# Editing a minibinder against a Lachnospiraceae helix-turn-helix domain

The target is a helix-turn-helix domain from Lachnospiraceae.

Target sequence: MSAKKKHEKLLDYLTIAKAADGDAIAMEAVLRHYRPYMRSLAKREPDEHGRAHVDEEMLHRLEAKLAAKVLLFRTE

Starting binder sequence: SLEELLEQIEENIQTQKTFIKTLKKKIKALKKSKDPEERKKIIAQIKFYAKLLRIAKKNYPKLVKAAKKAAEEEN

Modelled complex:
């Protein structure tokens, strides 16, 4: 609850550290935190009726890329 | 474009290397672990990263095929 306004979109620093060490539960939390953003990036172009679909293969690719970058980001 | 596809191929290779390194570490940890609850956690981690590696490996030939097609169309 404290600092909710400033940290509403922030991951707990301990969760990030655990994810960088390869903890699967922590990594899933990281992926879940960024999933709305990744879904936005994975949207296909809208059809003529303005409907956009999430490209699930693209979403899975983005999740794998994020996970790999988190693992590499840990420098010690 | 071809340039973009080549960049994606390079990213895919690095992604695969990272997951393989992580899996090797977890497999070593599993071999050393005796606590049943710790072993369950490590097995879950192995399964999690094995799935991510499979996704990357499945996508690699698709990227190569797309890059070959793009290169042929430029010639």
């Amino acid at each position: 609850m404290s600092a909710k306004k400033k940290h509403e979109k922030l991951l707990d620093y301990l969760t990030i550290a655990k994810a960088a060490d390869g903890d699967a539960i922590a990594m899933e939390a990281v992926l879940r935190h960024y999933r709305p953003y990744m879904r936005s990036l994975a949207k296909r172009e809208p059809d003529e009726h303005g409907r956009a679909h999430v490209d699930e293969e693209m979403l899975h690719r983005l999740e794998a890329k994020l996970a790999a970058k988190v693992l590499l980001f840990r420098t010690e | 474009s071809l340039e973009e596809l080549l960049e994606q191929i390079e990213e895919n290779i690095q992604t695969q290397k990272t997951f393989i390194k992580t899996l090797k570490k977890k497999i070593k940890a599993l071999k050393k672990s005796k606590d049943p609850e710790e072993r369950k956690k490590i097995i879950a981690q192995i399964k999690f990263y094995a799935k991510l590696l499979r996704i990357a490996k499945k996508n690699y030939p698709k990227l190569v095929k797309a890059a070959k097609k793009a290169a042929e169309e430029e010639n």

Nothing here was measured: all structures and binding effects are computational predictions.

## 1. What does E11G+L52T do?

Binder Glu11 forms a salt bridge with target Lys65, and binder Leu52 grazes target Ala64 and Ala67. The mutant underperforms in silico and has no reliable pose. Glycine removes a charge and can loosen a helix, though either edit could be responsible.

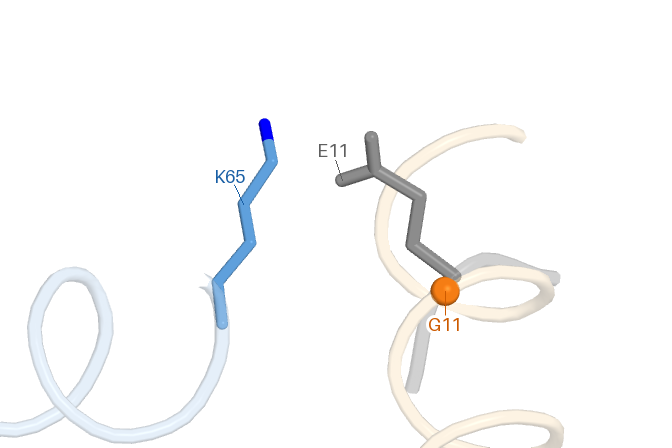
E11G beside Lys65, overlaid on the earlier pose, with the old side chain gray, the new orange and target residues blue. Throughout, dashed lines are the polar contacts of just the one model drawn; a bond that most other predictions lack is treated as absent in the text.

## 2. How does F19P+F48I fare?

Binder Phe19 rests on target Ala64, Ala67, Ala68 and Leu71, while binder Phe48 covers target Ala24 and Met27. In silico, the pair underperforms, and its placement is uncertain. Two hydrophobic rings are gone, and proline probably disrupts the first helix.

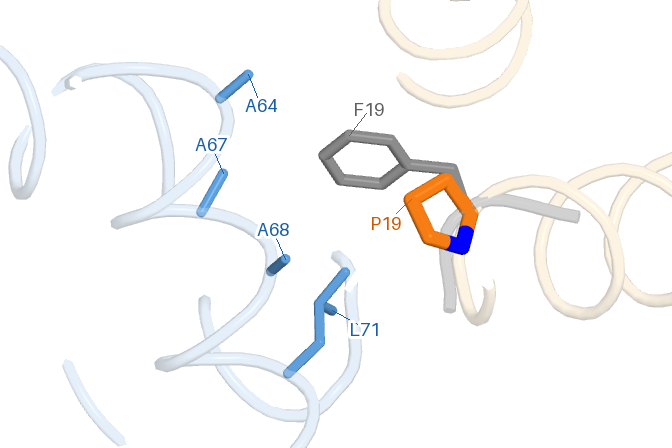
F19P overlaid on the earlier pose, with target Ala64, Ala67, Ala68 and Leu71.

## 3. What happens with F48S+K62G?

These edits replace Phe48, over target Ala24 and Met27, and Lys62, which pairs with target Glu57. The mutant underperforms in silico, with no dependable pose. Serine may be too small and polar for that patch, but its effect is not isolated.

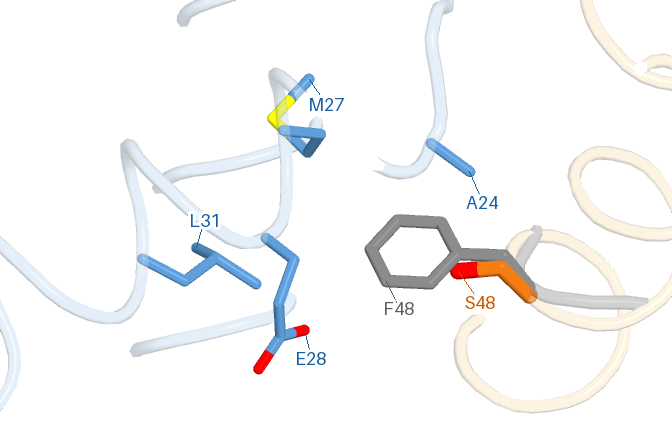
F48S overlaid on the earlier pose, with target Ala24, Met27, Glu28 and Leu31.

## 4. What comes of E11W+N59Q?

Binder Glu11 pairs with target Lys65, and binder Asn59 brushes target Arg61. This combination underperforms in silico and cannot be placed confidently. Tryptophan offers the lysine no opposite charge, which may contribute.

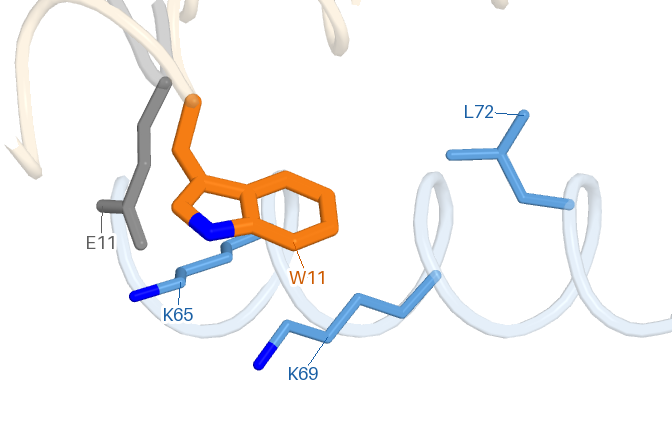
E11W with target Lys65, Lys69 and Leu72.

## 5. How does Q45M+F48I compare?

Binder Gln45 lies against target Asp23 and Ala24, near Phe48's contact with target Ala24 and Met27. The result underperforms in silico, without a trustworthy pose. Isoleucine is hydrophobic but may lack the ring's reach; the methionine could also be at fault.

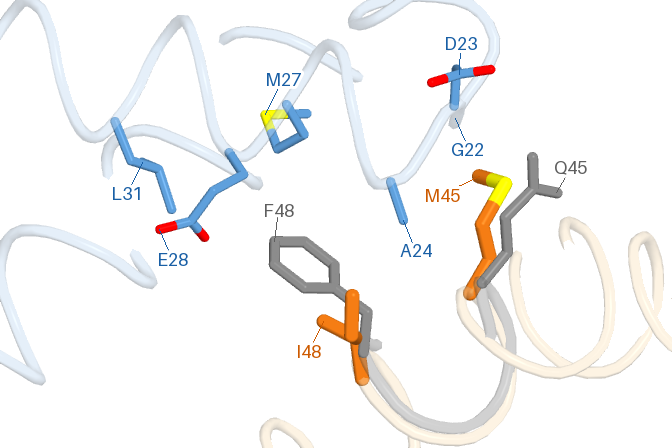
Q45M+F48I overlaid on the earlier pose, with target Gly22, Asp23, Ala24 and Met27.

## 6. What follows from F19W+K62H?

Binder Phe19 occupies the alanine-rich surface beside target Leu71, and binder Lys62 bridges to target Glu57. In silico the mutant underperforms, leaving its pose unresolved. Tryptophan may be too bulky here, although the salt bridge is probably sacrificed too.

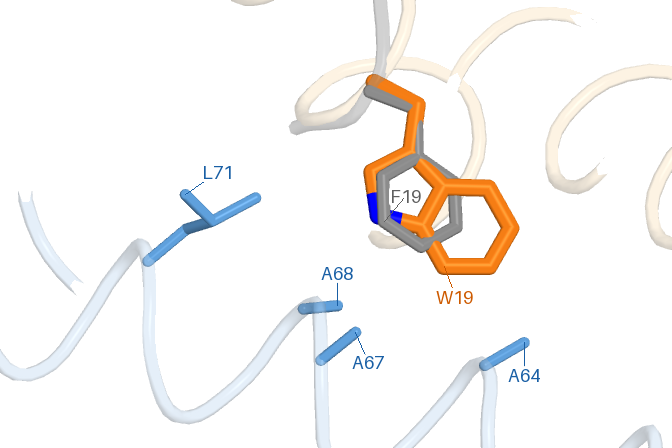
F19W overlaid on the earlier pose, with target Ala64, Ala67, Ala68 and Leu71.

## 7. What does T18L+F48R change?

Binder Thr18 touches target Ala68, Leu71 and Leu72, while Phe48 sits on target Ala24 and Met27. The mutant underperforms in silico, and no firm pose emerges. Arginine's charge plausibly suits that nonpolar patch poorly, and leucine's own effect is unknown.

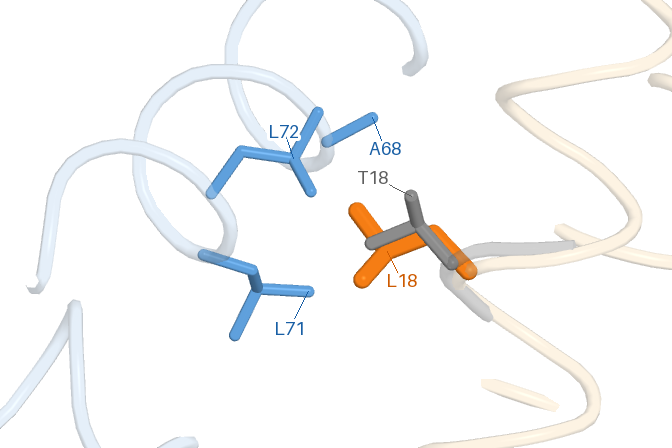
T18L overlaid on the earlier pose, with target Ala68, Leu71 and Leu72.

## 8. How does K25R+K62N do?

Binder Lys25 has no lasting target contact, whereas Lys62 pairs with target Glu57. This mutant outperforms the start in silico and becomes the working design.

Arg25 forms a salt bridge and a backbone hydrogen bond with target Asp21, and leans on target Arg74 despite their like charges. Asn62 makes no consistent contact, while binder Glu11 gains a bridge to target Lys69. Arginine's broad, hydrogen-bonding tip may explain the gain, though the edits came together.

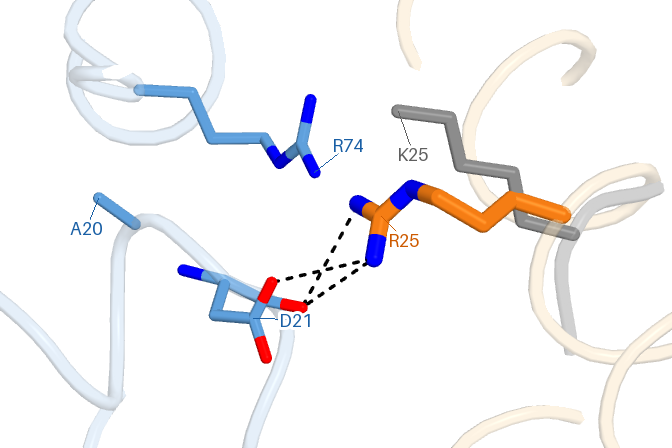
K25R with target Ala20, Asp21 and Arg74.

## 9. What is the effect of E11R+F19V?

Binder Glu11 now bridges target Lys65 and Lys69, and Phe19 still covers the target's alanines and Leu71. The mutant underperforms by a wide margin in silico, with no credible pose. Arginine likely repels the lysines, and valine may leave a gap.

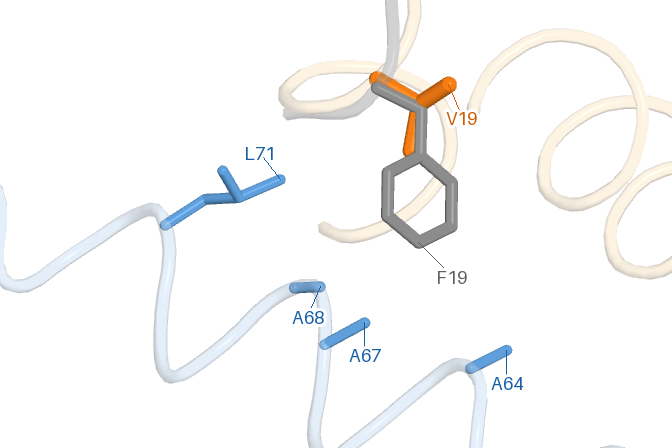
F19V overlaid on the earlier pose, with target Ala64, Ala67, Ala68 and Leu71.

## 10. Where does F19W+Q45K land?

Binder Phe19 holds the same nonpolar patch, and Gln45 touches target Asp23. In silico this pair underperforms badly and has no settled placement. Both mutants carrying Trp19 have lost ground, suggesting crowding without proving it.

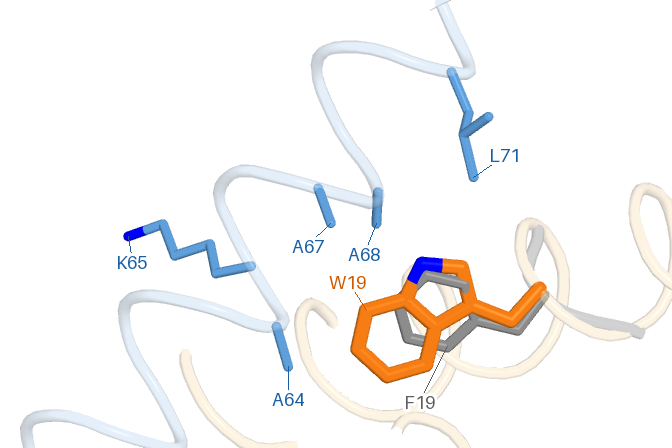
F19W overlaid on the earlier pose, with target Ala64, Lys65, Ala67, Ala68 and Leu71.

## 11. What does Q8F+I55V do?

Binder Gln8 hydrogen-bonds to target Arg61, and binder Ile55 rests against target His60. The mutant performs about level with the working design in silico and is not kept.

Phe8 only skims target Met58 and Arg61, Val55 still meets His60, and Glu11 loses its bridge to target Lys69. The lost polar contacts seem to cost little, unless the edits offset each other.

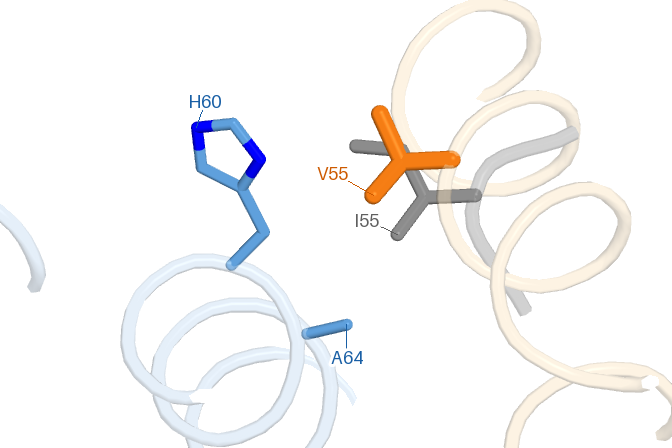
I55V with target His60 and Ala64.

## 12. How does T18Q+Y49P turn out?

Binder Thr18 contacts target Ala68 and Leu71. Binder Tyr49 lies on target Gly22, Met27 and Leu71, hydrogen-bonding to the glycine's backbone. The mutant heavily underperforms in silico, with no reliable pose. Proline removes those ring contacts and probably distorts the second helix, obscuring glutamine's effect.

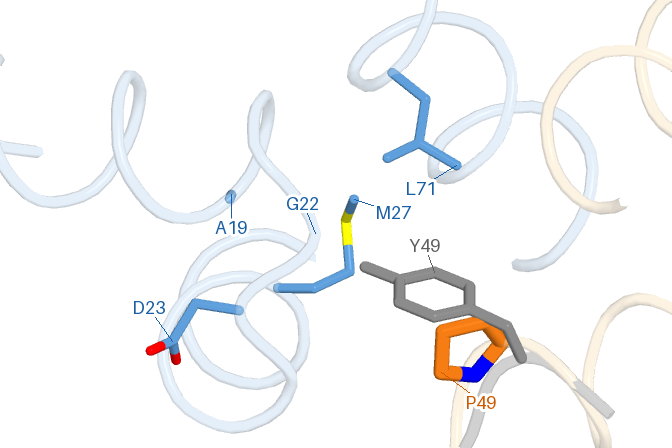
Y49P overlaid on the earlier pose, with target Ala19, Gly22, Asp23, Met27 and Leu71.

## 13. What happens with E11Y+R25F?

Binder Glu11 pairs with target Lys65 and Lys69, and Arg25 engages target Asp21 and Arg74. In silico, the mutant underperforms severely and cannot be docked with confidence. Neither ring can form a salt bridge, a likely reason for the drop.

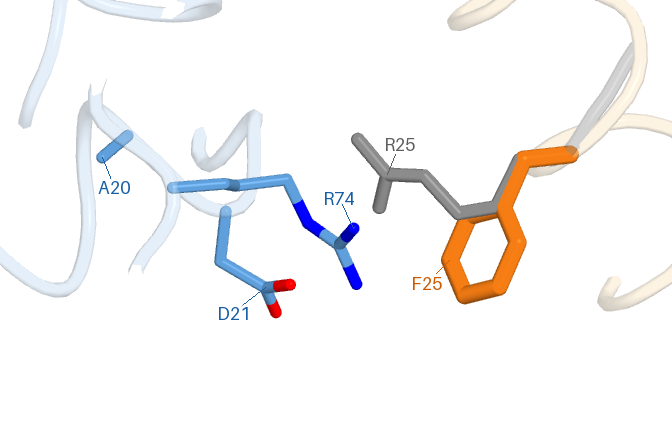
R25F overlaid on the earlier pose, with target Ala20, Asp21 and Arg74.

## 14. What comes of L52Y+N59S?

Binder Leu52 touches target Ala64, and Asn59 just reaches target Arg61. The mutant outperforms the working design in silico, so both edits carry forward.

Tyr52 spans target Leu31, Glu63 and Ala64 and hydrogen-bonds to Glu63, while Ser59 settles against Arg61. Binder Thr15 gains contact with target Ala64, and binder Lys41 bridges to target Asp23. Glu11 loses its packing against target Lys65 and its bridge to Lys69. Tyrosine plausibly fills spare room and adds a polar anchor, but serine may share the credit.

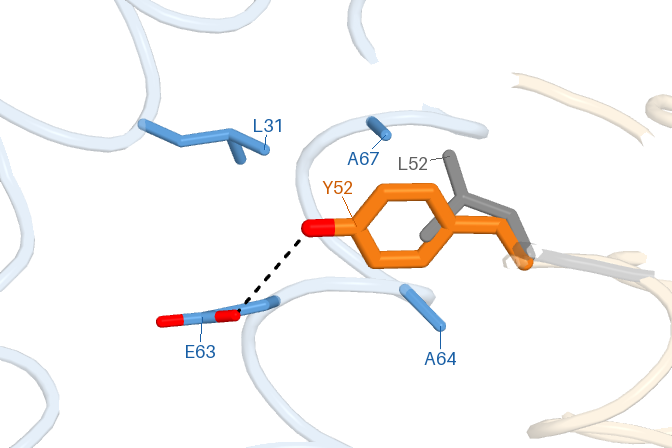
L52Y with target Leu31, Glu63, Ala64 and Ala67.

## 15. How does T22V compare?

Binder Thr22 sits against target Leu71. This single edit underperforms in silico. Val22 keeps that contact, and binder Gln8 gains a hydrogen bond to target Arg61, so the contacts do not explain the loss.

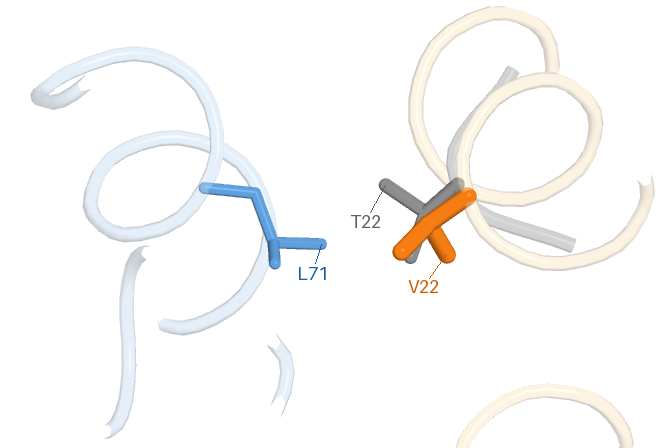
T22V with target Leu71.

## 16. What does Q8E change?

In the working design, binder Gln8 only brushes target Arg61. In silico the mutant outperforms that design and replaces it.

Glu8 forms a salt bridge with Arg61, and Glu11 recovers its packing on target Lys65 and its bridge to Lys69. This edit stands alone and barely changes size, so the gain likely comes from a negative charge facing a positive stretch of the target.

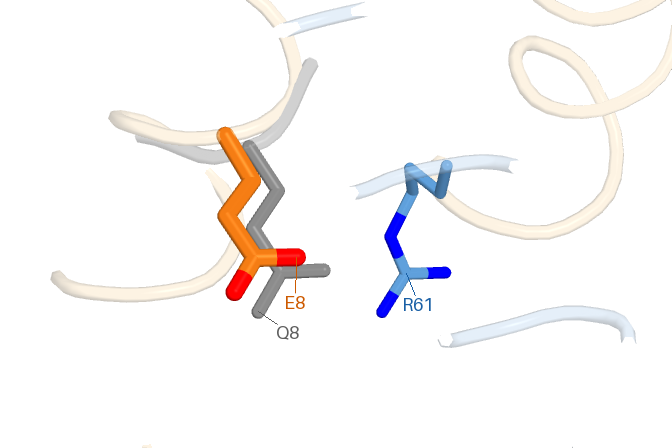
Q8E with target Arg61.

## 17. How does Q45D+A67L fare?

Binder Gln45 lies against target Gly22 and Asp23, while binder Ala67 has no persistent target contact. The mutant outperforms the working design in silico, and both edits stay.

Asp45 hydrogen-bonds to the backbone of target Ala24, though it sits near the like charge of Asp23. Binder Lys26 gains a hydrogen bond to the backbone of target Gly22, and binder Leu67 remains off the interface. The backbone bonds may outweigh the repulsion, or leucine may steady the binder's fold.

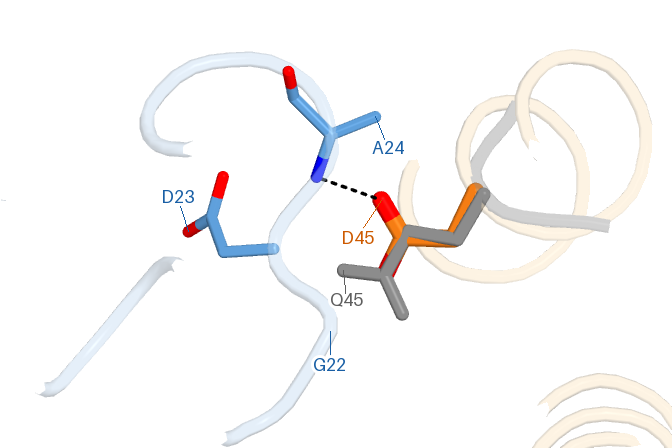
Q45D with target Gly22, Asp23 and Ala24.

## What does this target want from a binder?

The best design carries Q8E+K25R+Q45D+L52Y+N59S+K62N+A67L. It far outperforms the start in silico, with a confidently predicted interface.

Final binder sequence: SLEELLEEIEENIQTQKTFIKTLKRKIKALKKSKDPEERKKIIADIKFYAKYLRIAKKSYPNLVKALKKAAEEEN

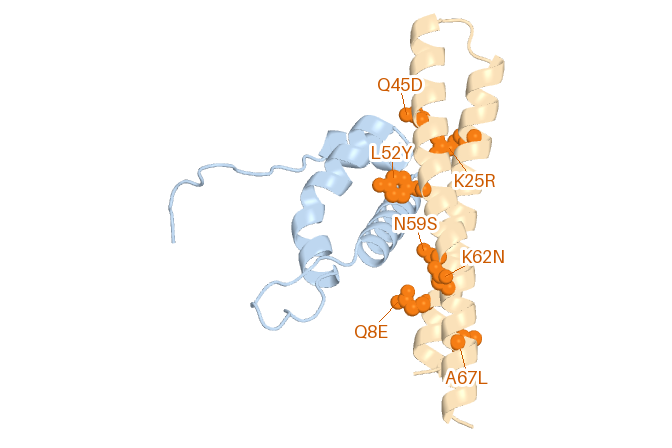
The final complex, with the target pale blue, the binder pale orange and changed side chains as orange spheres.

The predictions favor an aromatic core. Binder Phe19 covers the target's alanines and Leu71, Phe48 covers Ala24 and Met27, Tyr49 meets Gly22, Met27 and Leu71, and Tyr52 reaches Leu31 and Glu63. Binder Thr15, Thr18 and Thr22 line the target's last helix, and isoleucine or valine at 55 meets target His60.

Around that core, they favor acidic residues at binder positions 8 and 11, facing target Arg61 and Lys65. Binder Arg25, Lys26, Lys41 and Asp45 supply polar contacts to the target from Asp21 to Ala24, mostly through its backbone. Binder Asn62 ends up hydrogen-bonded to target Glu57, so a positive charge seems unnecessary there.

The predictions argue against helical prolines, valine at 22, and replacing Glu11, Phe19 or Phe48. Only the valine was tested alone, so the other warnings rest on paired edits.